# Side-chain changes in a nanobody designed against FlbT

A tryptophan on one strand of FlbT lies at the edge of a patch of methionines and leucines, bordered by polar and charged residues. This was the site addressed by a designed nanobody (VHH), and the target was the flagellar biosynthesis repressor FlbT from an unclassified Tardiphaga, possibly a single domain of it.

Target sequence: MPLKMTLEPQEWFMVGDTKVVNIWNEKAKLRIDGAAPILRQAHTMSEQDTDTPAKRVYLAVQLLYLGMTSNPEKYFILVESLLKENPAAGDTVRKANEQVAAGSYYGALREYRKIIEPRTALDIGG

Starting nanobody: QVQLVESGGGLVQPGGSLRLSCAASGFIFDNYKMAWFRQAPGKEREGVSWLNLDGDRATYVDSVKDRFTISRHNANNTVYLQMNMLKPEDTAIYYCAAINVFESPDDPDGSDYWGQGTQVTVSS

The predicted pose of the binder on its target:
Amino acid sequence: MPLKMTLEPQEWFMVGDTKVVNIWNEKAKLRIDGAAPILRQAHTMSEQDTDTPAKRVYLAVQLLYLGMTSNPEKYFILVESLLKENPAAGDTVRKANEQVAAGSYYGALREYRKIIEPRTALDIGG
Amino acid sequence: QVQLVESGGGLVQPGGSLRLSCAASGFIFDNYKMAWFRQAPGKEREGVSWLNLDGDRATYVDSVKDRFTISRHNANNTVYLQMNMLKPEDTAIYYCAAINVFESPDDPDGSDYWGQGTQVTVSS
């Protein structure tokens, strides 16, 4: 199924390990066909921003999702650190680990975003 | 305090070899794509080689293919450039770089990290 997106000037997204940037001074409307992993700029984690264990875990999953690494060893090490500091993350980690084991990394990103984003008083009630 | 420190440059005859090293500190080395760039006098800096996080997928500019090999040892926070069959046109300052693709080009806090460079001179 094709993905449609709109990029503001200088906004970017990842297609696998490749960055696509709108270098124009107007909005760009794109249609993306294919199965490559896609991650918008707003949902990316930069190394410099990983000031919590959950963010460090998120980045590890992000690198796996985008195919920038195929080695999940660091993910599991960082998850141990997350659970030691935040035992309440246990259910989130369990669900995310099932997805990582299945190679379904986007689902794992969504699980960890739940504990990263709510800290700003954002209510994701359904 | 990010540091990238290149070493291994020097003077070598045409056809010779050099191995450059770049020692990294102050950031999580394994989360960065690593690269070598070079700048000859009076020319723009150009990319030479790029290596993914795992060290198993490398890209090279055409002029150095089959002569240069990039590698990394993540346990030691070091990236290497083995340069064989060197030519006078390889003469340049060689820079090690750590590439952060998840930062905006406009973000002053999200720049790539660069070393100070090491001189390679290929001359008879």

All structures and effects on binding came from computational prediction, and none was measured. Residues are numbered sequentially along each chain, without an antibody numbering scheme. Each step made one change to the baseline, meaning the best design up to that point.

## Step 1: R57A

Arg57, in the binder's CDR2, formed a salt bridge with the target's Asp17. With alanine in its place, the design ranked lower. No reliable pose was obtained, but losing the charge pair was a likely cause.

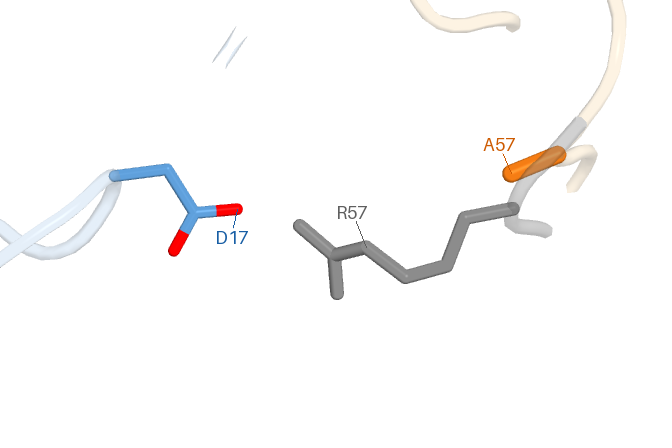
R57A near Asp17, with the old side chain in gray, the new one in orange and target residues in blue. Here and below, any dashes link polar atoms that lie close in one sampled model; the description keeps to bonds found in a majority of the models.

## Step 2: D54A

Asp54 of CDR2 lay against Thr69 in a target loop and hydrogen-bonded to Thr69 and Ser70, including the Ser70 backbone. Alanine was predicted to impair binding severely. The complex could not be modelled with confidence; a methyl group would accept none of those hydrogen bonds.

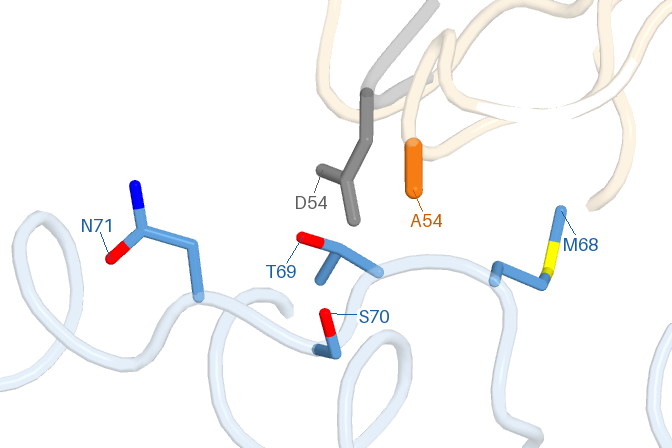
D54A laid onto the earlier design's pose, with target residues Met68 to Asn71.

## Step 3: Y32E

Tyr32 of CDR1 rested against Glu47 on a target helix. Predicted affinity fell when it became glutamate. The pose was uncertain, though placing one carboxylate beside another was probably unfavorable.

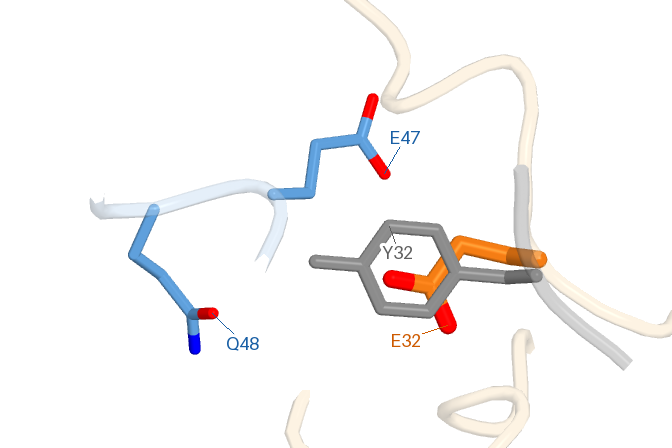
Y32E with the target's Glu47 and Gln48.

## Step 4: I28T

Ile28, also in CDR1, packed against the same target glutamate. The threonine variant ranked higher and became the baseline. Thr28 hydrogen-bonded to Glu47, suggesting that a hydroxyl suited this charged neighbor better than a purely hydrocarbon side chain.

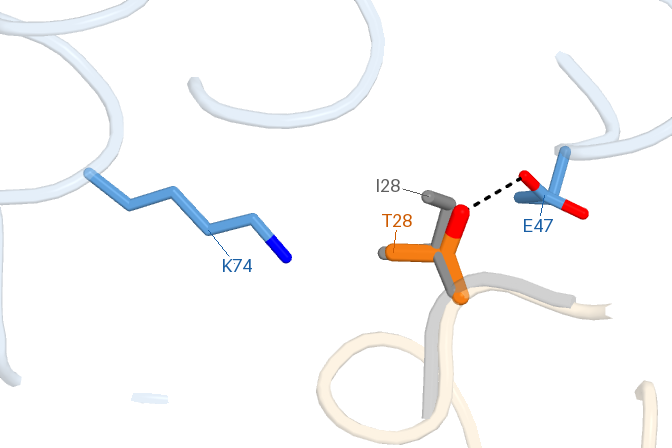
I28T with the target's Glu47 and Lys74.

## Step 5: D54Y

The binder's Asp54, still hydrogen-bonded to the target's Thr69 and Ser70, was changed to tyrosine. The result was far inferior by the score and had no dependable pose. Despite its hydroxyl, the long ring presumably could not reproduce the close-range bonds of a compact carboxylate.

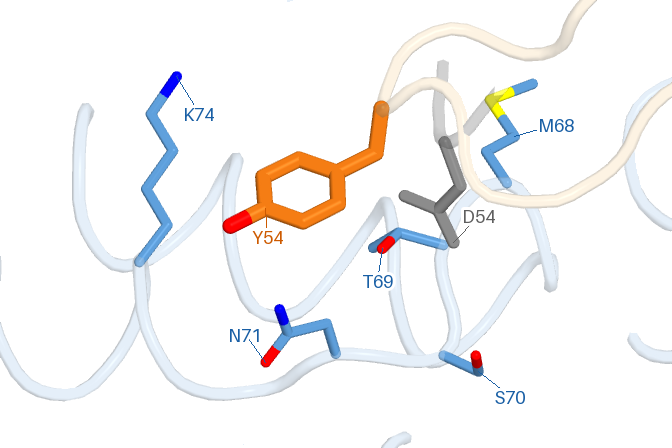
D54Y with the target's Met68 to Asn71 and Lys74.

## Step 6: F102I

Phe102 of CDR3 sat in a largely hydrophobic pocket formed by the target's Trp12, Met14, Thr44, Ser46, Leu59, Gln62, Leu63, Leu66 and Met68. Isoleucine was predicted to diminish binding greatly. Its placement was unresolved, but a shorter, branched side chain may have filled the pocket poorly.

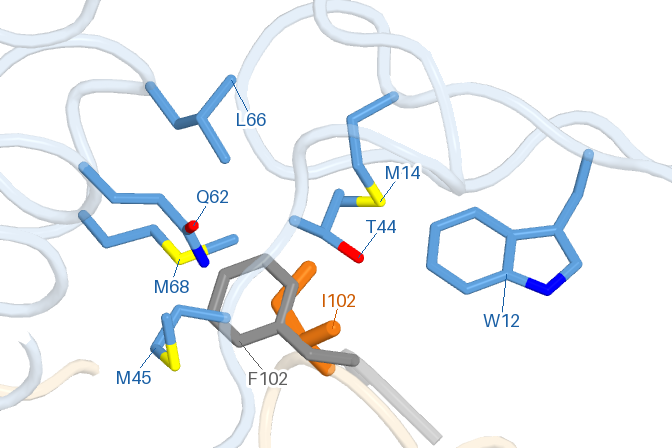
F102I among target residues including Trp12, Met14, Leu66 and Met68.

## Step 7: F102Y

Tyrosine was next substituted for the binder's Phe102, in the same pocket beside the target's Trp12 and Met14. Predicted affinity fell sharply, and no convincing pose emerged. The added hydroxyl may have lacked room or a bonding partner. Together with isoleucine, this suggested that neither hydrophobicity nor aromaticity sufficed without the shape of phenylalanine.

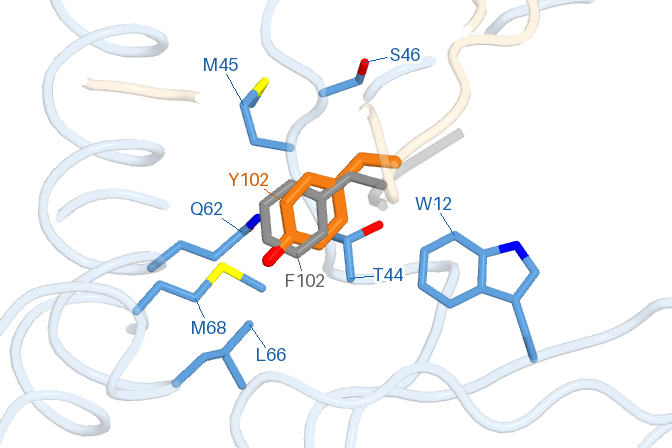
F102Y among target residues including Trp12, Thr44, Gln62 and Met68.

## Step 8: D54A

Alanine again replaced the binder's Asp54, which bonded to the target's Thr69 and Ser70, this time with Thr28 present. The variant ranked far lower and could not be placed reliably. The added hydrogen bond in CDR1 apparently did not compensate for those of the aspartate.

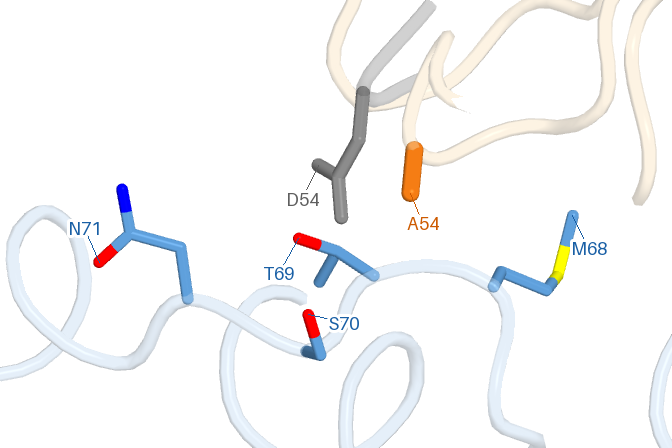
D54A laid onto the earlier design's pose, beside the target's Thr69 and Ser70.

## Step 9: Y113V

Tyr113 of CDR3 hydrogen-bonded to the target's Gln48. Valine was predicted to impair binding strongly. It could supply neither the reach nor the hydroxyl, although without a trustworthy pose an effect on the shape of CDR3 could not be excluded.

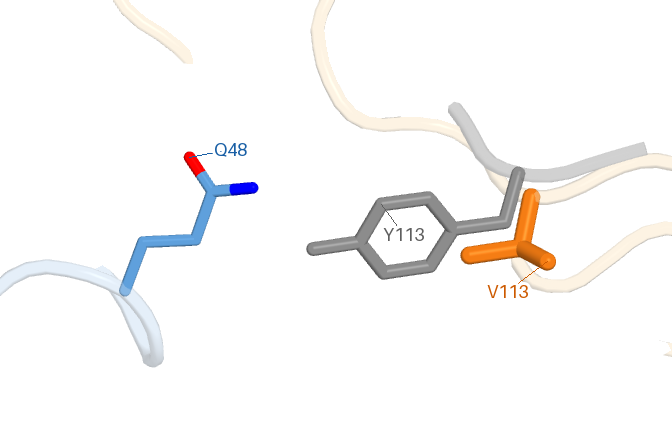
Y113V with the target's Gln48.

## Step 10: N31R

Asn31 of CDR1 touched the target's Leu63 and hydrogen-bonded to Lys74. With arginine there, the design was much inferior by the score. The binding geometry remained uncertain, but a positive charge was probably ill suited to a position between a leucine and a lysine.

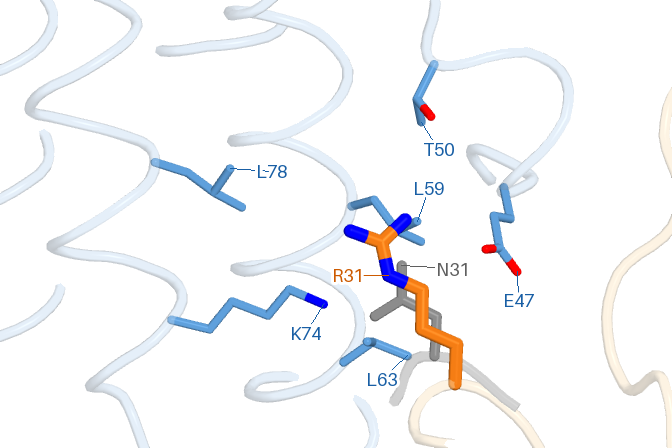
N31R with target residues including Glu47, Leu63 and Lys74.

## Step 11: D30F

Asp30 of CDR1 formed a salt bridge with the target's Lys74. Phenylalanine left predicted affinity essentially unchanged, and the baseline kept aspartate. The ring packed against Lys74, so contact with the lysine's hydrocarbon chain may have offset the lost charge pair.

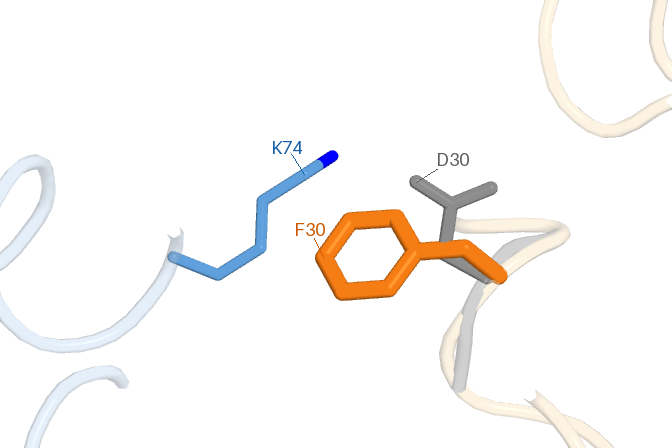
D30F with the target's Lys74.

## Step 12: D106S

Asp106 of CDR3 had no persistent contact with the target. Serine was predicted to boost binding greatly and was carried forward.

Ser106 made no persistent contact either, but the interface shifted. The backbone hydrogen bond to the target's Lys19 passed from Val101 to Phe102. Val101 gained contact with the target's Leu63 while Asn31 lost it, and Asn100 no longer bonded to the target's Ser46. Removing a charge from this acidic loop may have let it settle differently, but the contacts did not explain the size of the gain.

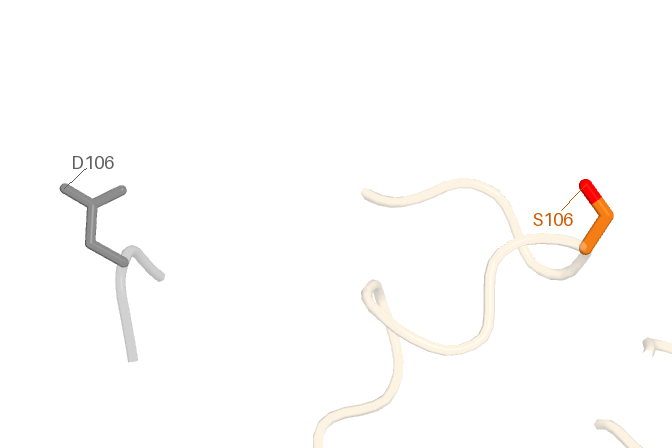
D106S with the old binder laid onto the new pose and no target residue close enough to be drawn.

## Step 13: N31W

The binder's Asn31, now hydrogen-bonded to the target's Glu47 and Lys74, was changed to tryptophan. Predicted affinity rose, and the variant became the baseline.

The indole packed against the target's Glu47, Arg56, Leu59, Ala60, Leu63, Lys74 and Leu78. Nearby, Thr28 gained packing on Glu47 and a hydrogen bond to Arg56, and Tyr32 bonded to Glu47. The large ring probably covered a hydrophobic surface between helices that asparagine had left exposed.

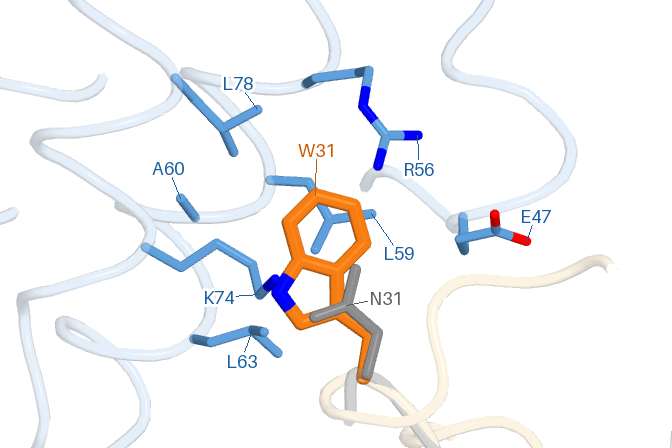
N31W with the target's Glu47, Arg56, Leu59, Ala60, Leu63, Lys74 and Leu78.

## Step 14: W31D

The binder's Trp31, spread across that leucine-rich surface, was replaced with aspartate. The design ranked far lower, with no credible pose. A small acid would have given up the packing and brought negative charge near the target's Glu47.

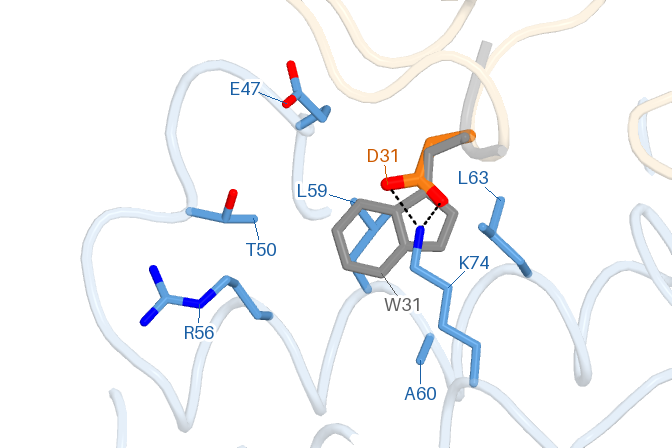
W31D with target residues including Glu47, Leu59, Leu63 and Lys74.

## Step 15: Y32E

Glutamate was retested at the binder's Tyr32, which now both packed on and hydrogen-bonded to the target's Glu47. The change was predicted to diminish binding severely. Glu32 lay close to Glu47, and Thr28 lost its contacts with Glu47 and Arg56. Repulsion probably disturbed this cluster, which had more to lose than in step 3.

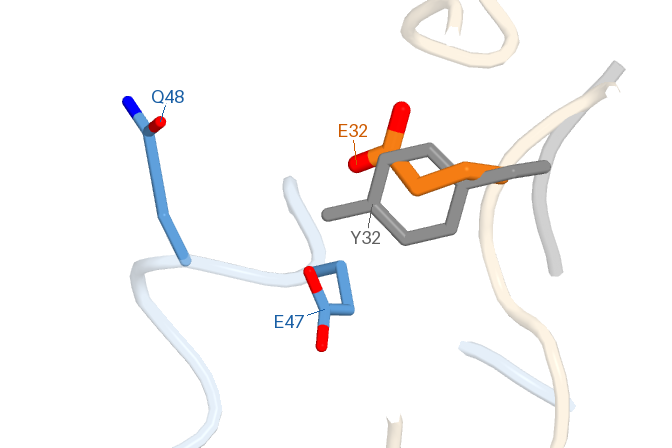
Y32E with the target's Glu47 and Gln48.

## Step 16: V101Y

Val101 of CDR3 packed on the target's Leu63 and Met68. The tyrosine variant was inferior by the score. Tyr101 kept those contacts, reached Leu59 and hydrogen-bonded to the backbone of the target's Met45 and Glu47, yet Thr28 lost its hold on Glu47 and Arg56. The bulkier residue seemed to gain its contacts at the expense of CDR1.

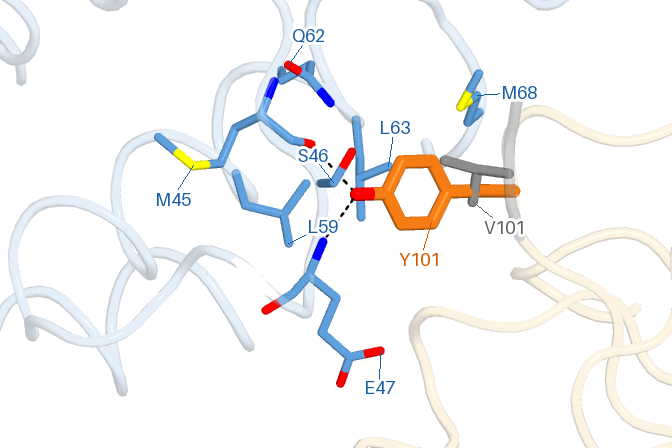
V101Y with target residues including Met45, Glu47, Leu59, Leu63 and Met68.

## Step 17: W31Y

Tyrosine replaced the binder's Trp31, whose contacts extended from the target's Glu47 to Leu78. Predicted affinity fell. Tyr31 retained Glu47, Leu59, Leu63 and Lys74 but missed Arg56, Ala60 and Leu78. The binder's Asp112 gained a hydrogen bond to Gln48, while Thr28 lost its bond to Arg56 and Phe102 its contact with Met68. The single ring was probably too small to cover the surface.

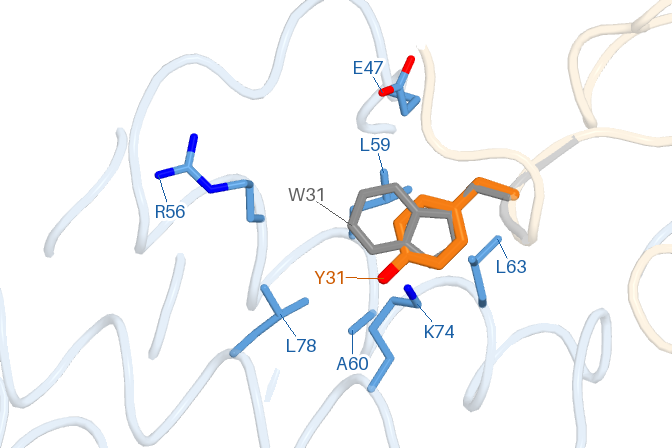
W31Y with target residues including Arg56, Ala60, Leu63 and Leu78.

## Step 18: F27R

Phe27 of CDR1 only grazed the target's Glu47. Arginine was predicted to impair binding. Arg27 lay near the like-charged Lys74 of the target, and Thr28 lost its contacts with Glu47 and Arg56. Repulsion, or the loss of a ring supporting the loop, may have been responsible.

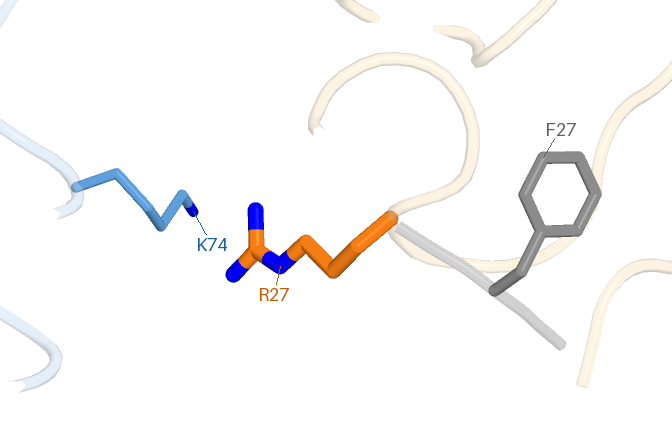
F27R with the target's Lys74, the old binder laid onto the new pose.

## Final design: I28T, N31W and D106S

The best design was the baseline from step 13. It ranked far higher than the starting nanobody, and its interface was predicted with confidence.

Final nanobody: QVQLVESGGGLVQPGGSLRLSCAASGFTFDWYKMAWFRQAPGKEREGVSWLNLDGDRATYVDSVKDRFTISRHNANNTVYLQMNMLKPEDTAIYYCAAINVFESPSDPDGSDYWGQGTQVTVSS

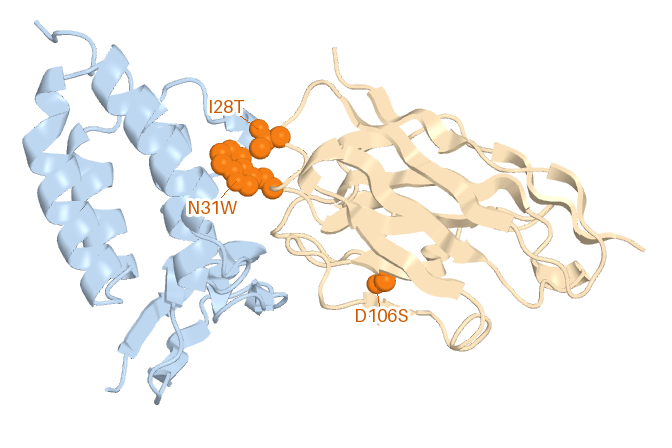
The final complex, with the target in pale blue, the binder in pale orange and the side chains that differ from the start as orange spheres.

## What FlbT wants from a binder

The predictions favored two aromatic anchors on the binder: phenylalanine at 102, against the target's Trp12, Met14, Thr44 and Met68, and tryptophan at 31, across Leu59, Ala60, Leu63 and Leu78. Even tyrosine ranked lower at both. Between them, a compact valine was preferred at 101.

Around these anchors, the predictions favored matched polar groups. The binder's Thr28 and Tyr32 bonded to Glu47, Asp54 to the Thr69–Ser70 loop, Arg57 to Asp17 and Tyr113 to Gln48. Position 30 accepted aspartate or phenylalanine beside the target's Lys74, and serine was strongly favored over aspartate at 106, away from direct contact.

The predictions argued against acids near the target's Glu47 (binder positions 31 and 32), arginine near its Lys74 (27 and 31), and added bulk that disturbed the contacts of Thr28.